A phenylalanine lay midway along a strand of the target, a HigB family toxin from an alphaproteobacterial type II toxin-antitoxin system. That strand, with nearby helices and loops, formed the site for a nanobody. Every structure and binding effect described here was computed, and experiments might show something different.

Target: MRVIARNVLLTYARVHAETAIPLERWYRLVRAANWTSMDDIRRAAPKSKVLNRDRIRFEVAGGDYRLIAAFDFRRQIAFVKFIGTHAEYDAIDALTVARF

Starting nanobody: QVQLQESGGGLVAAGGSLRLSCAASGNPSKIFETGWYRQAPGKERELVASIIADGTTNYADSVKGRFTISRDNAKNTVYLAMASLKPEDTAVYYCAAETAALAGRFITNERYYKYWGQGTQVTVSS

Computed backbone of the complex, before any changes:
């Protein structure tokens, strides 16, 4: 699947060096995938949590970090919406963060 | 914890210029995005400009071409250069910072900024 935007992942990893390898793994997992449902994502990332029809939260770097992505299965695109610590994630509305 | 301190506000004639500074301390290396907000009396706080850690900037339409946001990483300071000031730019200006990445668009909702300065008054006389 296409990942939009990769530069956010790279920039966050420069600021939070401990996320560099986990975010690269997440990126490569999604890039290699052809998921058609949330169930496909859940099988590949069992610690993920489906939030709604198009959003899913991932655990990154041993669960210290959270990533929210919105998925367009028809277009095969993953939109990165949020990257932050567990505590920062708890302080936001996961359903609406970075809504266009 | 991140602490923010604004400076550089004051009284200026219309058409004049000011430069605001936002000095970050505590743990400023973890800042992903810094924004300038302003609030005029009786109005809601509004985004003026923001800058993310890769240097990408965003501006409110009302200030485009007149205001410039920049960052000095060595000083942990973000600047707002304000030119061609108008009476409607009169407000308290606030610096805000966030350590999380909110991808897609710049943070426009102030509730997503965790860290805030105390504000600095800018007054533009006609």
């Amino acid at each position: 699947m296409r990942v939009i935007a990769r530069n956010v992942l790279l920039t966050y990893a420069r600021v939070h060096a401990e996320t560099a390898i986990p975010l690269e793994r997440w990126y490569r997992l999604v890039r290699a995938a052809n998921w058609t449902s949330m169930d496909d994502i859940r099988r590949a990332a069992p610690k993920s949590k489906v939030l709604n029809r198009d959003r899913i939260r991932f655990e990154v770097a041993g669960g210290d970090y959270r990533l929210i992505a919105a998925f367009d299965f028809r277009r095969q695109i993953a939109f990165v919406k949020f990257i932050g610590t567990h505590a920062e994630y708890d302080a936001i509305d996961a359903l609406t963060v970075a809504r266009f | 914890q991140v602490q923010l301190q604004e400076s550089g506000g004051g009284l200026v004639a219309a058409g004049g210029s000011l430069r605001l500074s936002c000095a970050a301390s505590g743990n400023p290396s973890k800042i992903f995005e810094t924004g300038w907000y302003r609030q005029a009396p009786g109005k809601e706080r509004e985004l003026v400009a923001s800058i993310i850690a890769d240097g990408t900037t965003n501006y409110a339409d009302s200030v485009k071409g007149r205001f410039t946001i920049s960052r000095d990483n060595a000083k942990n300071t973000v600047y707002l250069a304000m030119a061609s000031l108008k009476p409607e730019d009169t407000a308290v200006y606030y610096c805000a910072a966030e350590t999380a990445a909110l991808a897609g668009r710049f943070i426009t909702n102030e509730r997503y900024y965790k860290y805030w300065g105390q504000g600095t008054q800018v007054t533009v006389s006609s």

Residues are numbered sequentially along each chain, without an antibody numbering scheme. In the starting model, the binder's CDR3 ran beside that phenylalanine, Phe82, with Ala101 and Ala103 making backbone-to-backbone hydrogen bonds to target Ile83 and Lys81. In CDR1, Phe32 rested on target Thr11 and Tyr12. Each mutant was made from, and compared with, the best design so far: the incumbent.

## Tyr112 to Phe

Binder Tyr112, in CDR3, hydrogen-bonded to target Thr96 and lay against Val97. Replacing it with Phe left predicted binding essentially unchanged, and the mutation was not kept. The mutant could not be placed reliably on the target, so the result only hinted that the hydroxyl was dispensable.

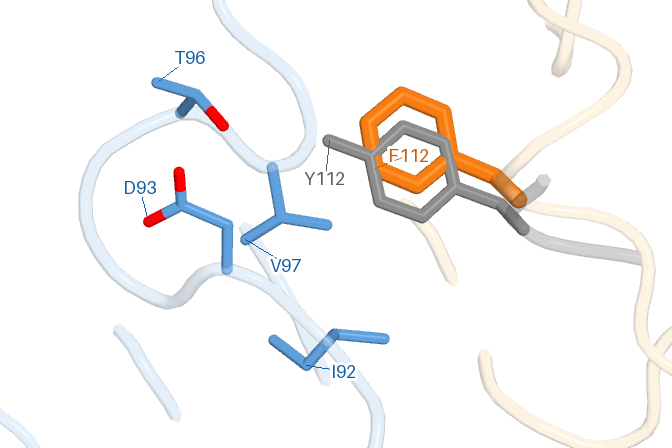
Tyr112 to Phe near target Ile92, Asp93, Thr96 and Val97, with the old side chain gray, the new one orange and target residues blue. The close-ups each come from a single predicted structure, whose polar contacts are dashed; the discussion ignores those that don't recur across predictions.

## Ser29 to Ala and Tyr112 to Asn

Binder Ser29, in CDR1, only grazed target Val15. It became Ala, while Tyr112, the partner of target Thr96 and Val97, became Asn. Predicted affinity stayed about the same, and the starting design remained the incumbent. Ala29 still brushed Val15, but Asn112 made no consistent contact. Unless the mutations offset each other, the tyrosine probably contributed little.

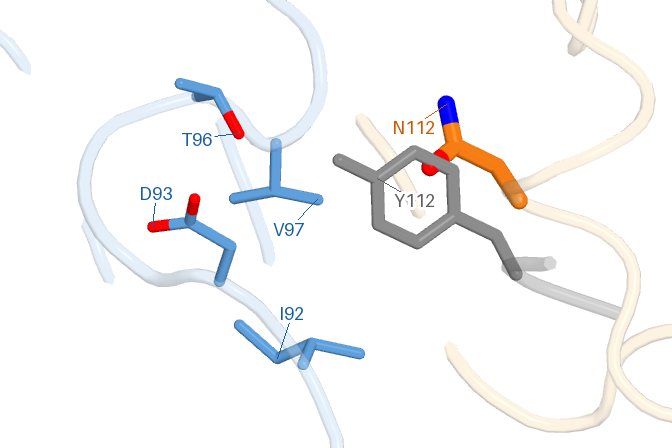
Tyr112 to Asn beside target Ile92, Asp93, Thr96 and Val97.

## Glu98 to Arg

Binder Glu98, in CDR3, sat close to the like charge of target Glu88 and was changed to Arg. Predicted affinity fell. A charge reversal might have turned repulsion into a salt bridge, but no dependable pose emerged to show one. The long side chain may have fitted poorly in this part of the loop.

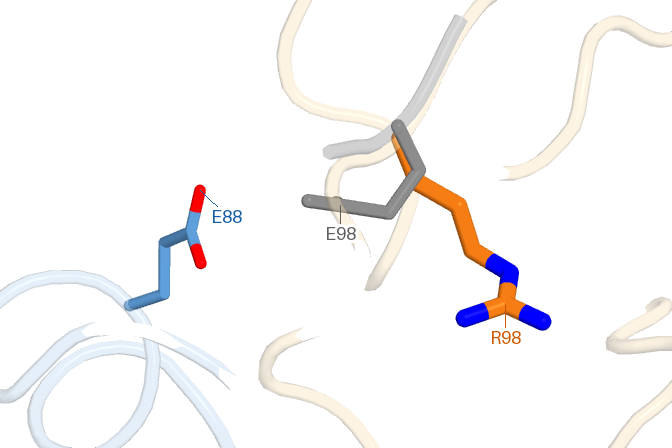
Glu98 to Arg near target Glu88, with the mutant laid onto the earlier design's pose.

## Ala53 to Tyr and Leu102 to Phe

Binder Ala53, in CDR2, lightly touched target Thr11 and Val15, and Leu102, in CDR3, leaned on Val97. They became Tyr and Phe, respectively. The predicted effect was negative, and the binding mode was uncertain. Either ring could have crowded the interface, but their effects could not be separated.

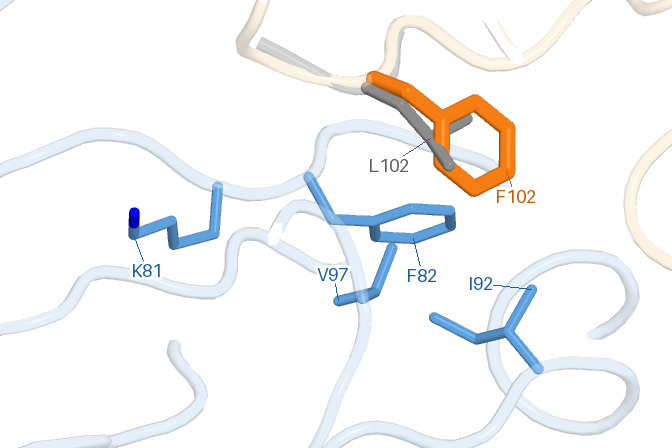
Leu102 to Phe among target Lys81, Phe82, Ile92 and Val97.

## Arg111 to Tyr

Binder Arg111, a CDR3 residue in marginal contact with target Thr96, became Tyr. Predicted binding was reduced. The model settled on no trustworthy arrangement, and the slender original contact did not explain the loss.

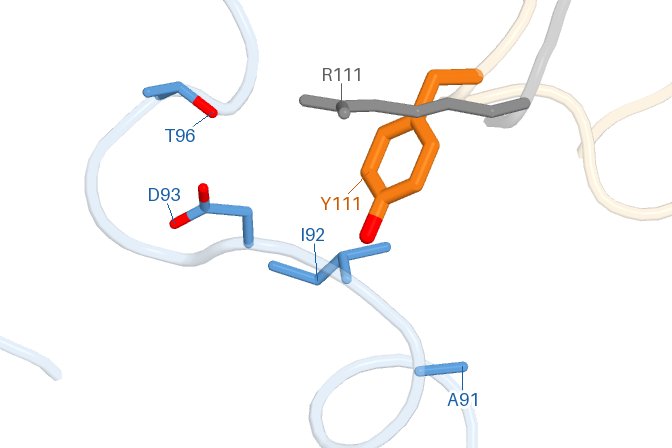
Arg111 to Tyr near target Ala91, Ile92, Asp93 and Thr96.

## Ala100 to Val

The methyl group of binder Ala100, in CDR3, rested against target Phe82. With Val in its place, predicted affinity was lower and the pose doubtful. Valine branches right beside the backbone, and its extra bulk may have hindered the adjoining residues from pairing with the target strand.

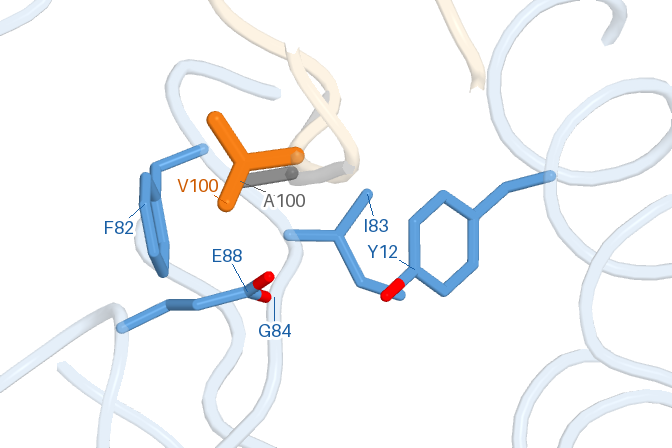
Ala100 to Val among target Tyr12, Phe82, Ile83, Gly84 and Glu88.

## Ala100 to Tyr and Gly104 to Trp

Here Tyr replaced binder Ala100, against target Phe82, and Trp replaced Gly104, which skimmed Val80. The pair was expected to reduce affinity, and no reliable complex was obtained. Large rings at both ends of the strand-pairing segment may have kept it from lying close to the target, though neither was tested alone.

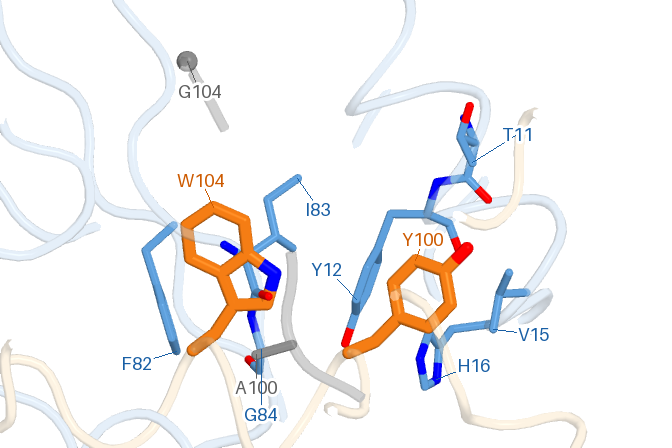
Gly104 to Trp and Ala100 to Tyr, laid onto the earlier pose near target Tyr12, His16, Phe82 and Ile83.

## Ile31 to Asp and Ala100 to Tyr

Binder Ile31, in CDR1, had only a glancing contact with target Val15. It became Asp, and Ala100, beside target Phe82, again became Tyr. Predicted affinity dropped, with the nanobody's placement unresolved. Crowding at position 100 was plausible, but a new charge near a nonpolar valine could also have contributed.

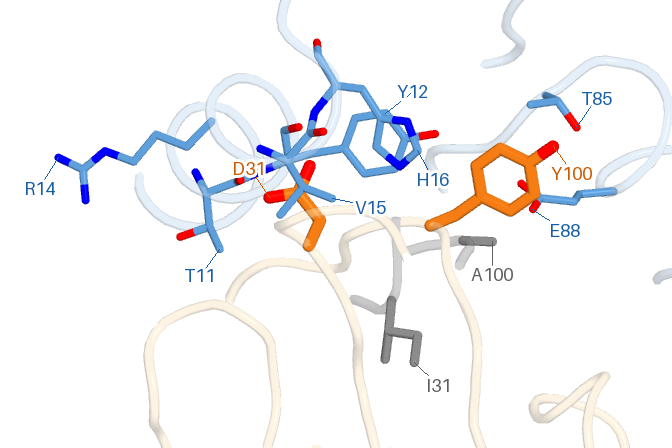
Ala100 to Tyr and Ile31 to Asp, laid onto the earlier pose near target Tyr12, Val15, His16 and Glu88.

## Ile31 to Val and Ala100 to Thr

The same binder positions, facing target Val15 and Phe82, received milder substitutions: Ile31 to Val and Ala100 to Thr. Predicted binding was again reduced, without a credible pose. Threonine branches like valine, so the result was consistent with limited room at position 100, although the Ile31 mutation could not be ruled out.

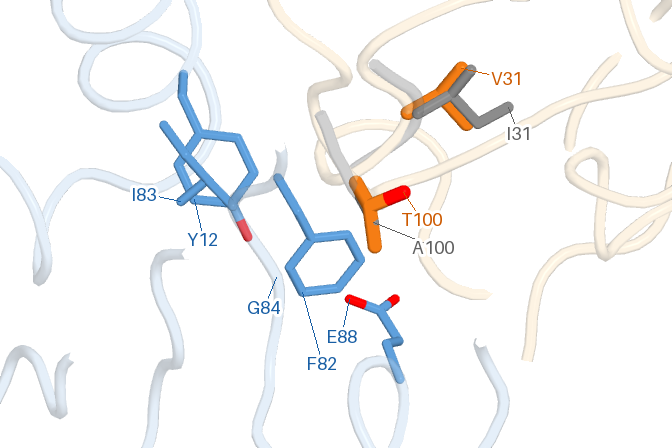
Ala100 to Thr and Ile31 to Val, with target Tyr12, Phe82, Ile83, Gly84 and Glu88.

## Lys30 to Ser and Tyr112 to Phe

Binder Lys30, in CDR1, lay against target His16. Its change to Ser was combined with Tyr112 to Phe, next to target Thr96 and Val97. The predicted effect was negative and the geometry uncertain. Since Phe112 alone had been about neutral, the likelier cause was that serine was too short to preserve the packing on His16.

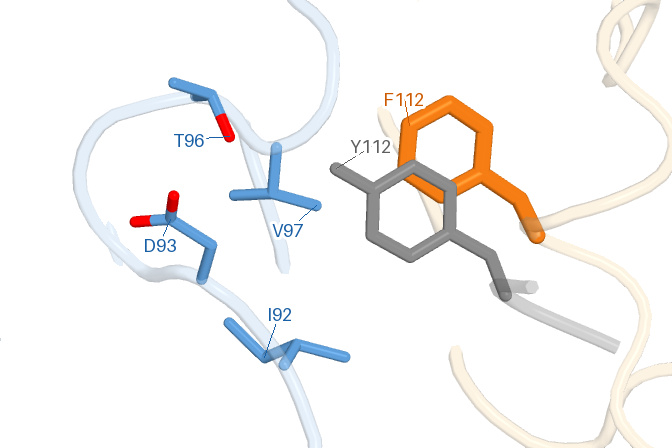
Tyr112 to Phe beside target Ile92, Asp93, Thr96 and Val97.

## Leu102 to Ile

Binder Leu102, which contacted target Val97 from the middle of the strand-pairing segment, became Ile. Predicted affinity rose sharply, and this mutant became the incumbent. Ile102 kept the contact with Val97 and also reached target Ala98. Because the side chains are isomers, shape probably mattered more than size. Isoleucine also favors an extended backbone, which may have steadied the hydrogen bonds on either side.

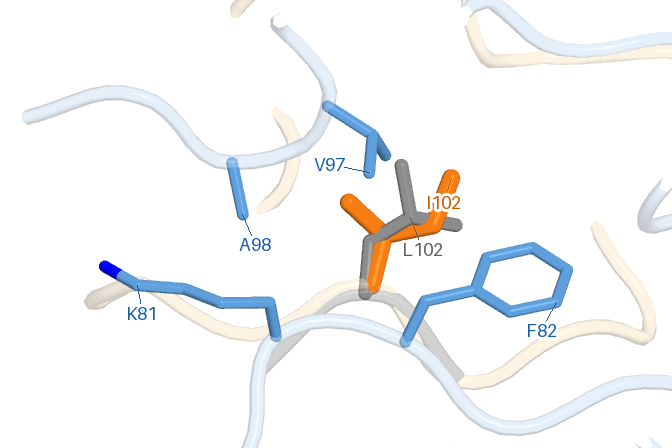
Leu102 to Ile among target Lys81, Phe82, Val97 and Ala98.

## Lys30 to Arg and Glu98 to Ala

In the new incumbent, binder Lys30, resting on target His16, became Arg, and Glu98, near target Glu88, became Ala. Predicted binding was improved, and both mutations were carried forward.

Arg30 kept the packing on His16 and added hydrogen bonds to it, including through backbone. It also hydrogen-bonded to target Tyr65 and formed a salt bridge with Glu18, as arginine's broad guanidinium group is well suited to do. Binder Ala98 made no lasting contact, but it removed a likely repulsion without the bulk of the Arg tried there earlier. Either mutation, or both, could have produced the gain.

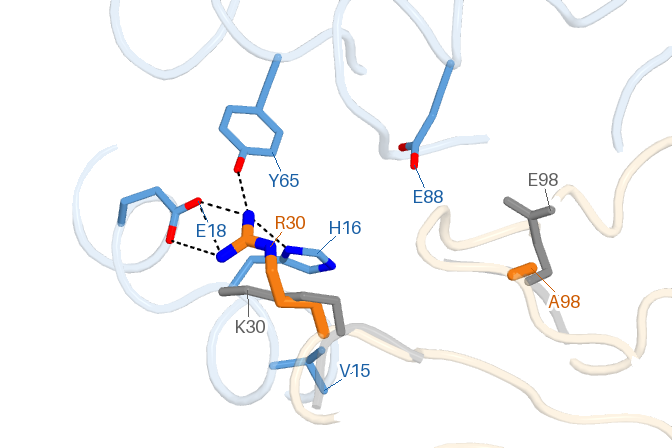
Lys30 to Arg and Glu98 to Ala, with target Val15, His16, Glu18, Tyr65 and Glu88.

## Arg30 to Ile and Ala101 to Leu

Binder Arg30, engaged with target His16, Glu18 and Tyr65, became Ile. Ala101, which sat against target Tyr12 and Ile83 and paired with the latter's backbone, became Leu. Predicted affinity was much lower, and the incumbent stood.

Ile30 touched only target Val15, leaving none of the polar network. Leu101 retained the backbone bond and packed against Val8, Thr11 and Tyr12, but no longer against Ile83. The lost network was a plausible cause, though the larger residue at 101 may have added strain.

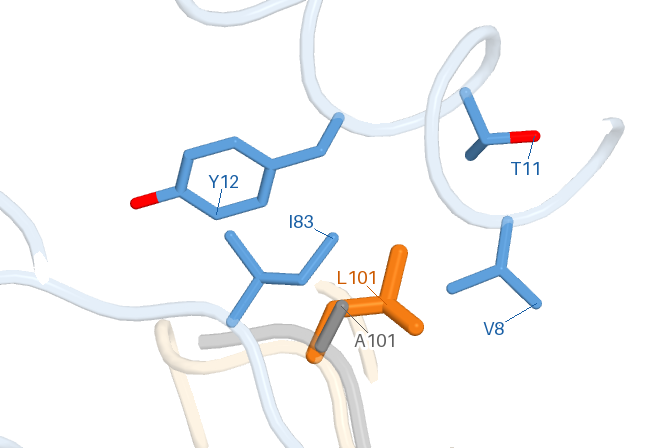
Ala101 to Leu among target Val8, Thr11, Tyr12 and Ile83.

## Thr99 to Ser and Ala100 to Val

Binder Thr99 made a backbone hydrogen bond with target His16 and also hydrogen-bonded to Glu88. It became Ser, while Ala100, on target Phe82, became Val. Predicted affinity fell steeply.

Ser99 held on to Glu88 but lost His16. Val100 pressed on Phe82 and Glu88, and binder Ala103 gained packing on target Val80. These added contacts may have reflected a shifted loop rather than a closer fit. Valine had already been unfavorable alone, while the cost of Ser99 remained unknown.

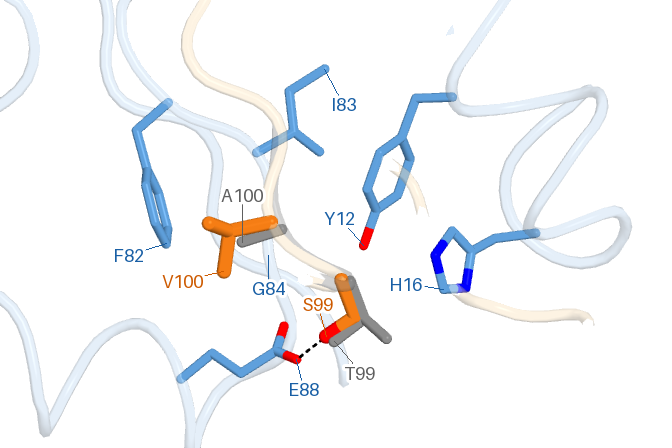
Ala100 to Val and Thr99 to Ser near target Tyr12, His16, Phe82 and Glu88.

## Ala100 to Gly

Changing binder Ala100 to Gly removed the methyl group that met target Phe82. The predicted effect was strongly negative. Gly100 made a backbone hydrogen bond to target Glu88, but the packing on Phe82 disappeared, and the loop probably became more flexible. Together with the larger substitutions, this suggested a space sized for a methyl group and best kept filled.

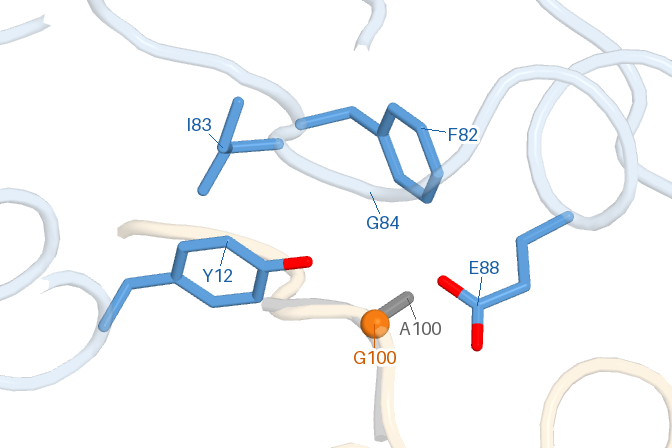
Ala100 to Gly among target Tyr12, Phe82, Ile83, Gly84 and Glu88.

## Asn58 to Gly

Binder Asn58, in CDR2, had no persistent contact with the target and was changed to Gly. The mutation was expected to enhance affinity, and the mutant became the incumbent. Gly58 likewise stayed clear of the target, while binder Tyr112 lost a packing contact with target Ile92. The contacts did not account for the gain, though an indirect effect on CDR2 conformation was possible.

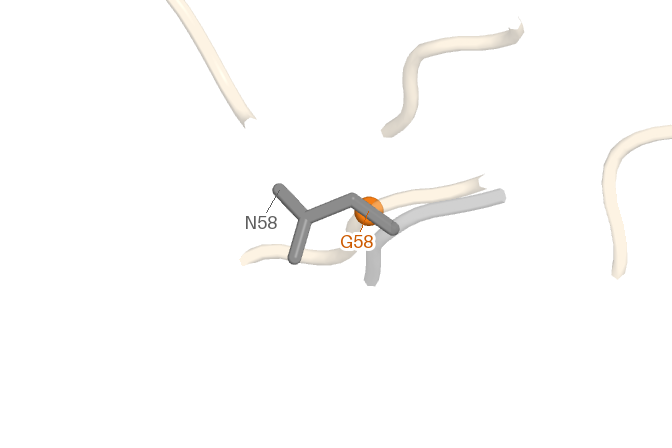
Asn58 to Gly, with no target residue close enough to be drawn.

## Asp54 to Asn

Binder Asp54, in CDR2, was then in faint contact with target Asn7, Thr11 and Arg14. With Asn there, predicted binding was about unchanged, and the mutation was not retained. Asn54 settled against Thr11, and the negative charge appeared to have mattered little despite the nearby arginine.

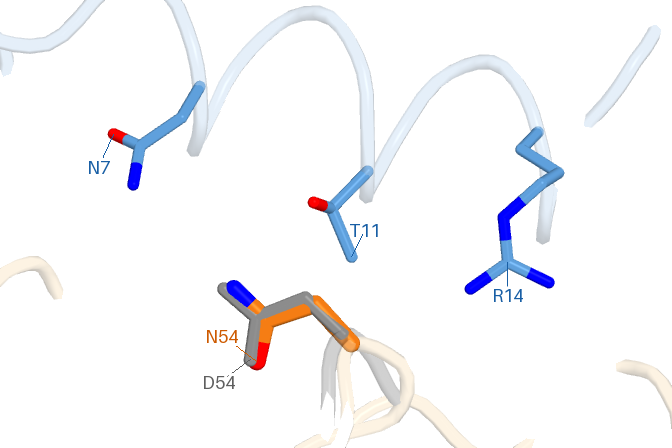
Asp54 to Asn beside target Asn7, Thr11 and Arg14.

## What the predictions favored

The best design carried Lys30 to Arg, Asn58 to Gly, Glu98 to Ala and Leu102 to Ile. Its predicted affinity was far higher than that of the starting nanobody, and its interface was modelled with confidence.

Final nanobody: QVQLQESGGGLVAAGGSLRLSCAASGNPSRIFETGWYRQAPGKERELVASIIADGTTGYADSVKGRFTISRDNAKNTVYLAMASLKPEDTAVYYCAAATAAIAGRFITNERYYKYWGQGTQVTVSS

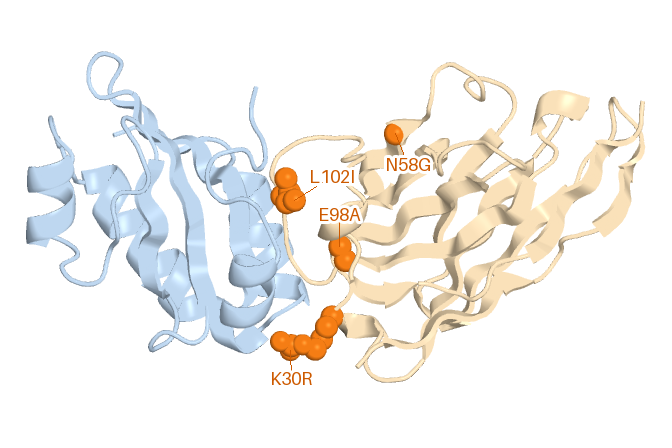
The final complex, with the target pale blue, the binder pale orange and side chains that differ from the start as orange spheres.

The predictions favored a closely fitted CDR3 along the target strand, with binder Ala101 and Ala103 bonded to the backbones of Ile83 and Lys81. Position 100 did best as alanine, against target Phe82 and Glu88, and position 102 as isoleucine, against target Val97 and Ala98. Around this core, the preferred design had Arg30 reaching target His16, Glu18 and Tyr65, and Thr99 bridging His16 and Glu88. Binder Phe32 covered Thr11 and Tyr12, and Ala53 made a backbone hydrogen bond to Arg14. Gly58 was favored for unclear reasons, and a small, neutral residue at 98 only in company with Arg30. Binder positions 54 and 112 appeared tolerant.

The predictions disfavored enlarging or removing the methyl group at binder position 100, and placing Arg at 98 or Tyr at 111. Combinations that shortened residue 30 or added aromatic bulk to the strand-pairing segment also lowered predicted affinity.